Target, a bacterial DUF427 domain-containing protein: MWKYTGRERPSFAEEPGPGQESVWDYPRPPEVVACDSLVEVQLGAAMLVSTRQSQRVLETASPPTYYLPPDAVDWSLLVKTADRSFCEWKGAATYWALAYDSKKVPVAWSYEGPSERFASIDGFLSCYPGRIACFVDGERVQPQPGEFYGGWVTSTIAGPVKGGPGTGHW

Starting binder, a nanobody (VHH): QVQLVETGGGLVQPGGSLRLSCTASGFTFEILIETWYRQAPGKQRELVAVIFTSSGSTNYTDSVRGRFTISRDNTKNMVYLQMNSLKPEDTAVYYCNVDGVKSWGQGTQVTVSS

Folding the sequences together gives this model.
Amino acid sequence: MWKYTGRERPSFAEEPGPGQESVWDYPRPPEVVACDSLVEVQLGAAMLVSTRQSQRVLETASPPTYYLPPDAVDWSLLVKTADRSFCEWKGAATYWALAYDSKKVPVAWSYEGPSERFASIDGFLSCYPGRIACFVDGERVQPQPGEFYGGWVTSTIAGPVKGGPGTGHW
Amino acid sequence: QVQLVETGGGLVQPGGSLRLSCTASGFTFEILIETWYRQAPGKQRELVAVIFTSSGSTNYTDSVRGRFTISRDNTKNMVYLQMNSLKPEDTAVYYCNVDGVKSWGQGTQVTVSS
């Protein structure tokens, strides 16, 4: 069982200001919550995604991960990579790189056939904010600390967020 | 607010060379992707070149491939476009952009004319 589950904020949690939400209030196990914020993902002036129909995966200690509907994605800008991974809950992950990037560094992923809890993100695209420019309601998203995490840090969340040194137990 | 300043344009004869520079300031994020665009009178702004800062990879629109080179000086946060073997059809205002920010600089005029 997890030490932190969103039922009670730890003493080190930052107090959320007006219009903020605390990552320490997010549940464990994770939940998927529909979001109507404007989400944009851009390659220079080209729009990879523009939608108000995202899904957020919320988990204690982590910034939200935004999952974007496949019908809002310009798939001509993406190519599959050879990278694969498996999540016990979300299923097999497909990784995507920008077609213009000759080195094919993954900038996004999607899950195919996830478990019932995550069925609403089946085939949805999520992006690494540290690898491609992501915006929520016009705000440039900052990447979650740690090269392996794909959480989206915006001014609307209160931390501290998991990913930095000493936070592996969170 | 992000500010973009393009310099290095000018009048040059066909076959000549120019080097454009782009300075970006006023941002609080790590720049991931830098681009050059151009716009000729009466035409849409078109992508010319892109550089990905993390991988170092580059790409170009077909009409400039082999003639133009995009590069970056990480220590100065500057992006360059070296334009060689210039043709009259390269005449345009050239603009840089970083990570799709919605603001644009004034651009720098390139005119290729005999």

The site comprised target strand residues, including Glu40, Gln42, Leu43 and Leu98, and loops at Gly44–Ala45, Tyr100–Val105, Pro129–Ala133 and Arg140. The binder met it with all three CDR loops and part of its framework. All structures and changes in binding were computed, not measured. Numbering runs sequentially along each chain, without an antibody scheme.

## Step 1: Asp99Asn

For Asp99Asn in CDR3, the predicted outcome was a loss of affinity. The aspartate had formed a salt bridge with target Arg140 and rested against Ala133, whereas the variant could not be placed reliably. Asparagine is similar in size but neutral, so the charge probably mattered. The starting binder remained the working design.

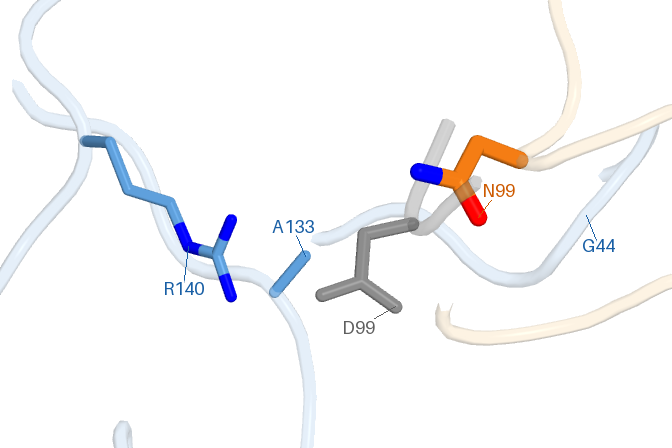
Asp99Asn near target Gly44, Ala133 and Arg140, with the old side chain gray, the new one orange and target residues blue. Here and below, any dashes link polar atoms that lie close in one sampled model; the text counts only contacts that most of the models share.

## Step 2: Glu30Lys

The Glu30Lys substitution in CDR1 enhanced predicted affinity and was kept. Glutamate had only grazed target Arg140, while lysine hydrogen-bonded to it through the backbone. Such a bond needs no particular side chain, so it explained the gain only in part.

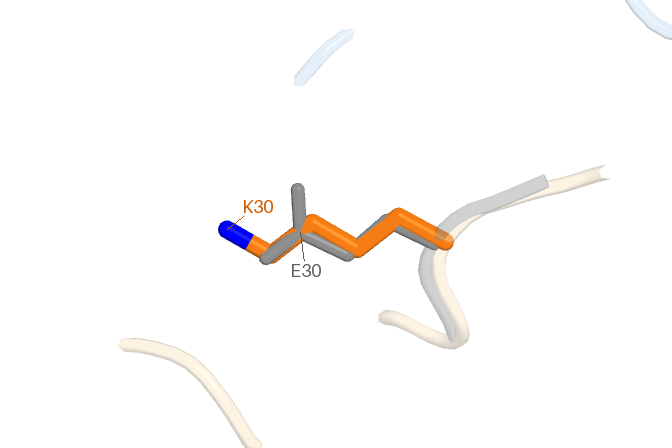
Glu30Lys, with no target residue close enough to draw.

## Step 3: Ser55Asp and Asn59Glu

With Ser55Asp and Asn59Glu in CDR2, predicted affinity fell far below that of the working design. Ser55 had lain against target Lys103, sharing a backbone hydrogen bond, and Asn59 had bonded to the backbone of target Tyr100. No dependable pose emerged. The added acids may have been repelled by target Asp101, and both were dropped.

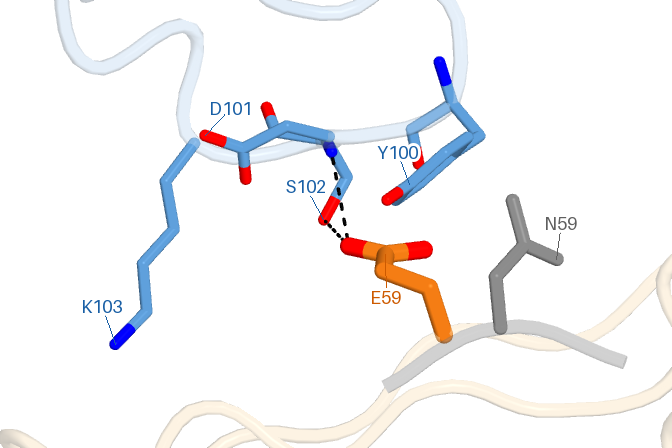
Asn59Glu near target Tyr100, Asp101, Ser102 and Lys103.

## Step 4: Phe52Ile

Phe52Ile in CDR2 roughly preserved predicted binding. Phenylalanine had touched target Leu43, Leu98, Tyr100 and Asp101. Isoleucine reached only Leu98 and Asp101, but binder Val50 now met Tyr100, perhaps compensating. Phe52 stayed.

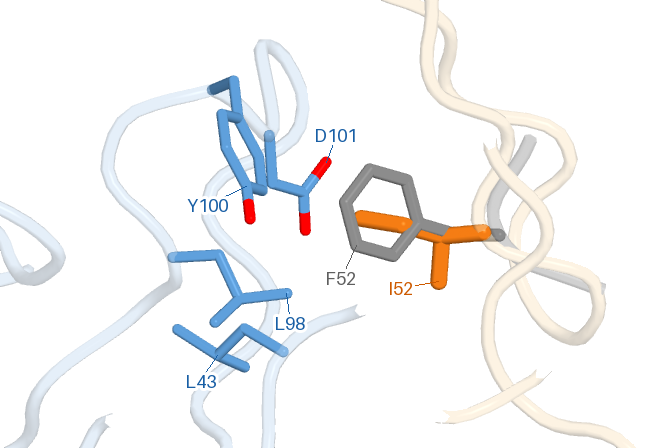
Phe52Ile near target Leu43, Leu98, Tyr100 and Asp101.

## Step 5: Val50Ile and Lys102Arg

When Val50Ile and Lys102Arg were modeled, the complex was stabilized, and both were adopted. In CDR2, Ile50 reached target Leu43, where valine had made no lasting contact. In CDR3, Lys102 had only brushed target Glu40 and Gln42, but arginine formed a salt bridge with the first and a hydrogen bond with the second. Either substitution could have supplied the gain.

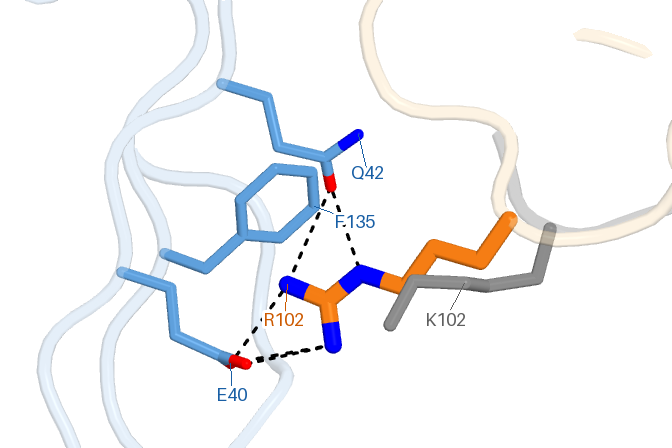
Lys102Arg near target Glu40, Gln42 and Phe135.

## Step 6: Ser57Val and Arg102Ser

For Ser57Val and Arg102Ser, a large loss of affinity was predicted. Ser57, in CDR2, had hydrogen-bonded to target Asp101 and Ser102, whereas valine, lacking a hydroxyl, merely leaned on target Lys103. The short serine at binder position 102 lost both Glu40 and Gln42. Removing polar links at two places probably explained the drop, and the pair was discarded.

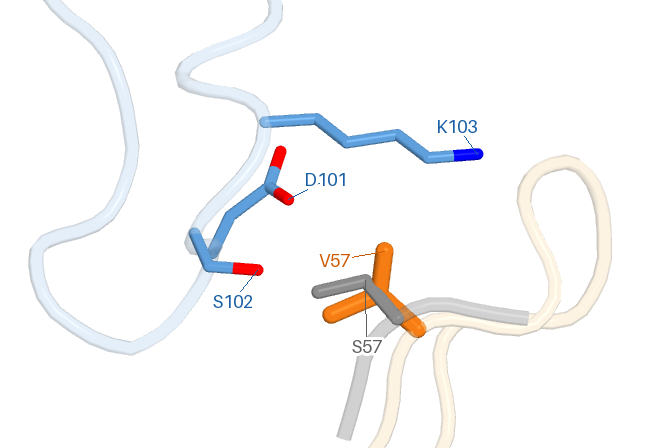
Ser57Val near target Asp101, Ser102 and Lys103.

## Step 7: Leu32Asp, Phe52Ser and Arg102Lys

Together, Leu32Asp, Phe52Ser and Arg102Lys sharply reduced predicted affinity and were rejected. Leu32, in CDR1, had covered target Gly130, Arg131 and Ile132, while Phe52 had covered target Leu98, Tyr100 and Asp101. The variant's placement was uncertain, but making both hydrophobic contacts polar seemed a likelier cause than the conservative change facing target Glu40.

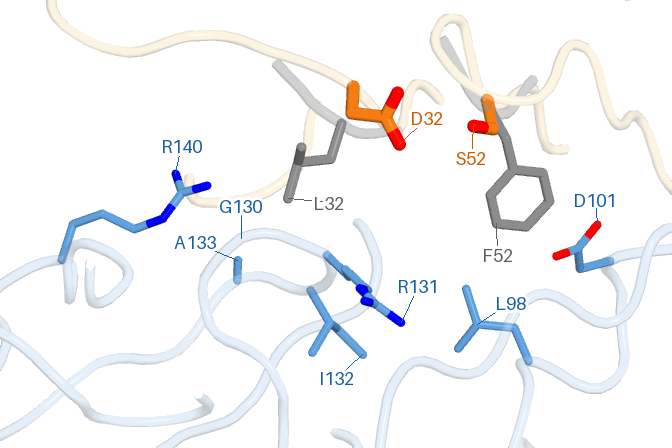
Leu32Asp and Phe52Ser near target Leu98, Asp101, Gly130–Ala133 and Arg140.

## Step 8: Phe29Tyr and Arg102Lys

With Phe29Tyr and Arg102Lys, predicted affinity decreased relative to the working design, which was retained. In CDR1, tyrosine lay against target Arg140 as phenylalanine had. Lysine kept the salt bridge to target Glu40 but lost the bond to Gln42. This step alone could not apportion the cost.

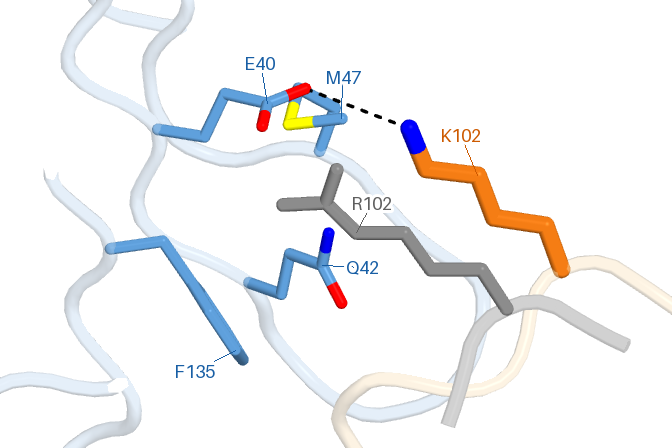
Arg102Lys near target Glu40, Gln42, Met47 and Phe135.

## Step 9: Ile33Asn, Ser55Ile and Ser57Arg

Ile33Asn, Ser55Ile and Ser57Arg greatly weakened predicted binding, leaving no trustworthy pose, and none was kept. Ile33, in CDR1, had rested on target Leu43, a poor partner for polar asparagine. The two serines had fitted against the target's Asp101–Lys103 loop, which bulkier residues may have crowded.

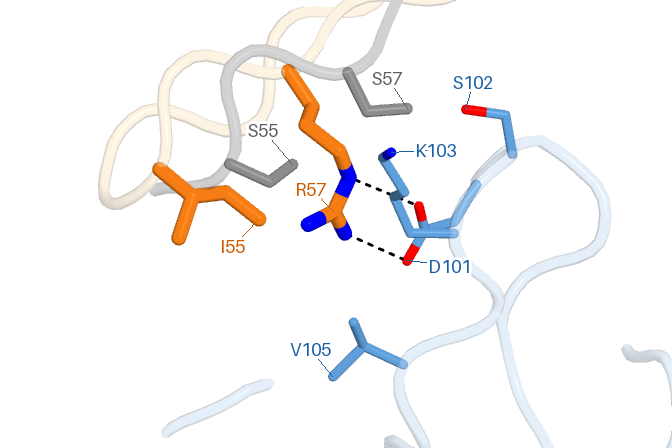
Ser57Arg and Ser55Ile near target Asp101, Ser102, Lys103 and Val105.

## Step 10: Phe29Tyr, Phe52Leu and Gly100Leu

When Phe29Tyr, Phe52Leu and Gly100Leu were modeled, the complex was strongly destabilized, so the working design stood. Both phenylalanines had supplied packing, and Gly100 in CDR3 had skimmed target Gln42, Gly44, Ala133 and Phe135. Leucine may not have fitted in the glycine's place, though without a reliable pose or separate tests this remained conjecture.

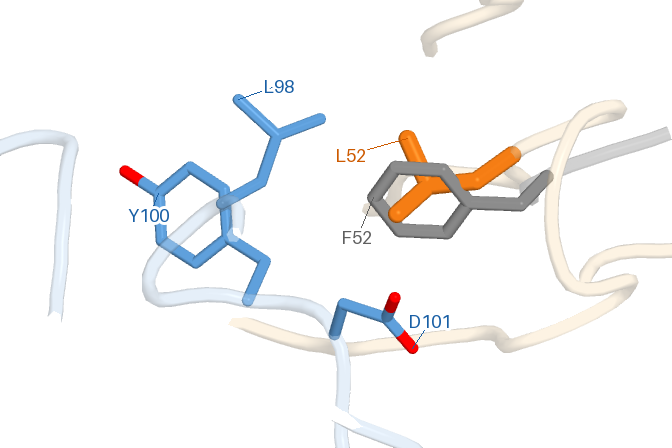
Phe52Leu near target Leu98, Tyr100 and Asp101.

## Step 11: Phe52Tyr, Ser55Asp and Asp99Leu

For Phe52Tyr, Ser55Asp and Asp99Leu, the predicted outcome was a steep loss of affinity, and all were dropped. The pose was unresolved. Leucine could not replace the salt bridge to target Arg140, which recalled step 1 and may have been enough. An added hydroxyl and acid near target Asp101 could also have contributed.

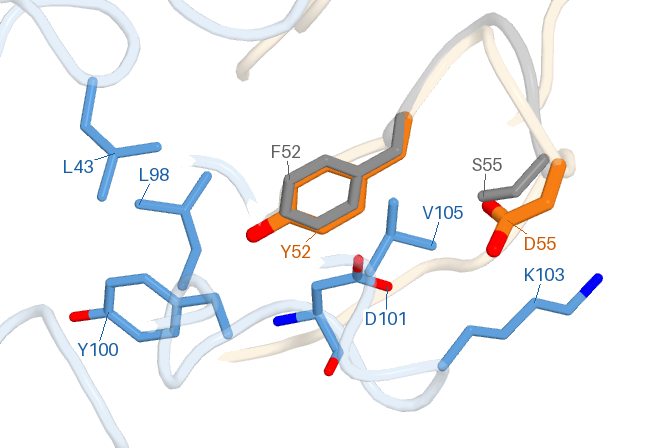
Phe52Tyr and Ser55Asp, laid onto the earlier design's pose, near target Leu43, Leu98, Tyr100, Asp101, Lys103 and Val105.

## Step 12: Phe52Ile

The Phe52Ile substitution, now alongside Ile50 and Arg102, was about neutral for predicted affinity and was not adopted. Isoleucine held the same contacts with target Leu98, Tyr100 and Asp101, suggesting that the ring was dispensable. Elsewhere, hydrogen bonds to target Ser102 and Gln42 gave way to ones with Asp101 and Gly44.

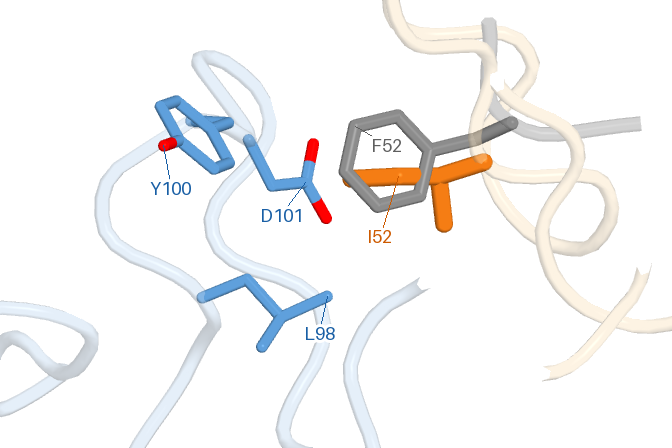
Phe52Ile near target Leu98, Tyr100 and Asp101.

## Step 13: Phe29Tyr

With Phe29Tyr alone, predicted affinity decreased, and Phe29 stayed. Both rings lay against target Arg140, so local contacts did not explain the loss, although binder Arg102 lost its bond to target Gln42. The tyrosine could therefore have accounted for step 8 without any penalty from lysine.

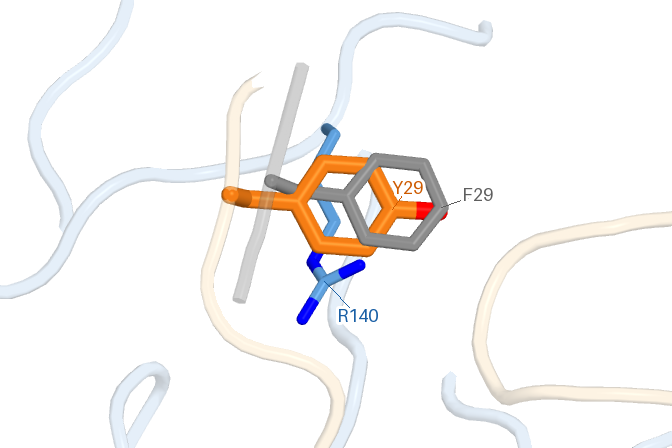
Phe29Tyr near target Arg140.

## Step 14: Ser54Ile

Ser54Ile in CDR2 strengthened predicted binding and joined the working design. Serine had made no persistent contact, whereas isoleucine reached target Arg131, plausibly burying part of its long aliphatic stem. Binder Ser55 also gained a hydrogen bond to target Asp101, while Ser57 lost those to target Ser102.

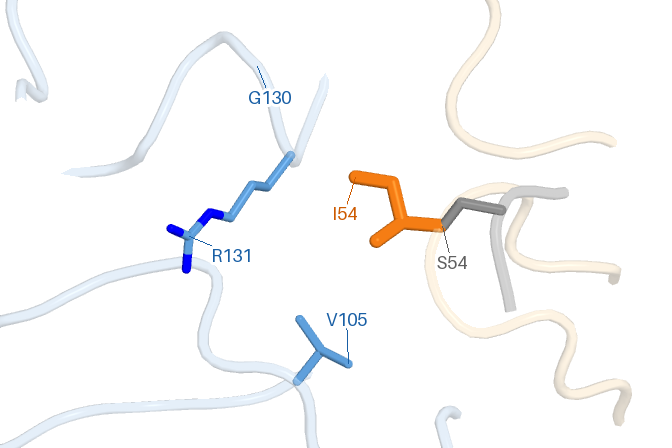
Ser54Ile near target Val105, Gly130 and Arg131.

## Step 15: Ser55Gln, Asp99Trp and Arg102Gly

When Ser55Gln, Asp99Trp and Arg102Gly were modeled, the complex was severely destabilized, and the variant was set aside. No credible pose was found. The likeliest cause was the removal of both CDR3 salt bridges, to target Arg140 and Glu40, though glutamine also replaced a serine bonded to target Asp101.

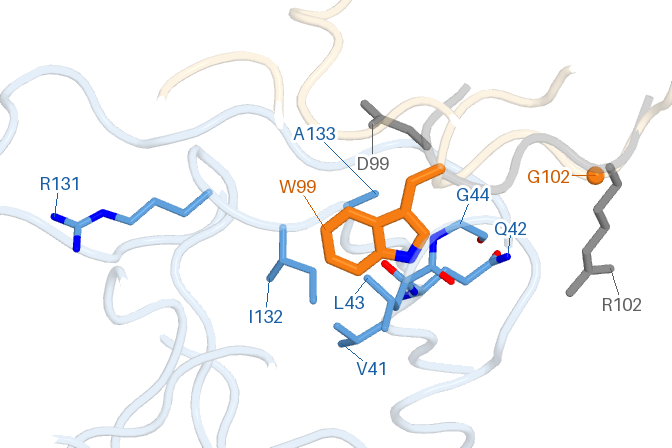
Asp99Trp and Arg102Gly, laid onto the earlier design's pose, near target Val41–Gly44 and Arg131–Ala133.

## Step 16: Ile33Val, Phe52Ile and Asn97Val

For Ile33Val, Phe52Ile and Asn97Val, a gain of affinity was predicted, and all were kept. Val33 still touched target Leu43, while Ile52 gave up Leu43 but held Leu98, Tyr100 and Asp101. In CDR3, Val97 settled against target Gly44, which asparagine had only grazed. Binder Ile50 gained target Tyr100, and Ile54 and Ser55 gained target Val105. The earlier neutrality of Phe52Ile pointed toward the valines or a joint repacking, but neither valine was tested alone.

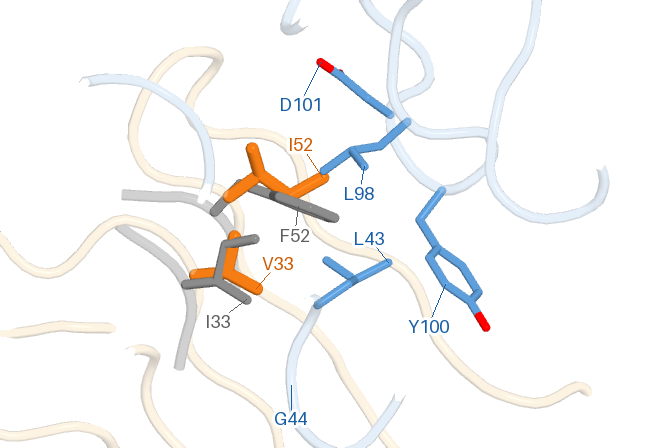
Phe52Ile and Ile33Val near target Leu43, Gly44, Leu98, Tyr100 and Asp101.

## The final design and what the target wants

The best design carried Glu30Lys, Ile33Val, Val50Ile, Phe52Ile, Ser54Ile, Asn97Val and Lys102Arg. It was predicted to bind far better than the starting binder, with a confidently modeled interface.

Final sequence: QVQLVETGGGLVQPGGSLRLSCTASGFTFKILVETWYRQAPGKQRELVAIIITISGSTNYTDSVRGRFTISRDNTKNMVYLQMNSLKPEDTAVYYCVVDGVRSWGQGTQVTVSS

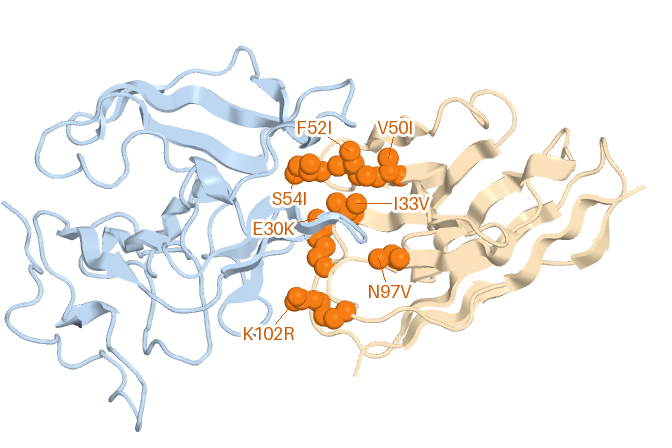
The final complex, with the target pale blue, the binder pale orange and side chains that differ from the start as orange spheres.

The predictions favored a hydrophobic center, with binder Leu32 on target Gly130–Ile132, Val33 on Leu43, Val97 on Gly44, and Ile50 and Ile52 around Tyr100. Binder Ile54 extended this packing to target Arg131 and Val105, while position 52 accepted phenylalanine or isoleucine. Framework Tyr37, Leu47 and Trp104 flanked target Ala45 and Tyr100 but were never varied.

Around that center, the predictions favored binder Asp99 facing target Arg140, a basic residue at binder position 102 facing Glu40, and lysine over glutamate at position 30. Small polar residues, Ser55, Ser57 and Asn59, suited the target's Tyr100–Lys103 loop.

The clearest things to avoid in the binder were neutralizing Asp99 and placing tyrosine at 29. Polar residues at 32, 33 or 52, acidic or larger ones at 55, 57 or 59, leucine at 100 and short residues at 102 were also disfavored, but only in combinations, so their individual costs remained uncertain.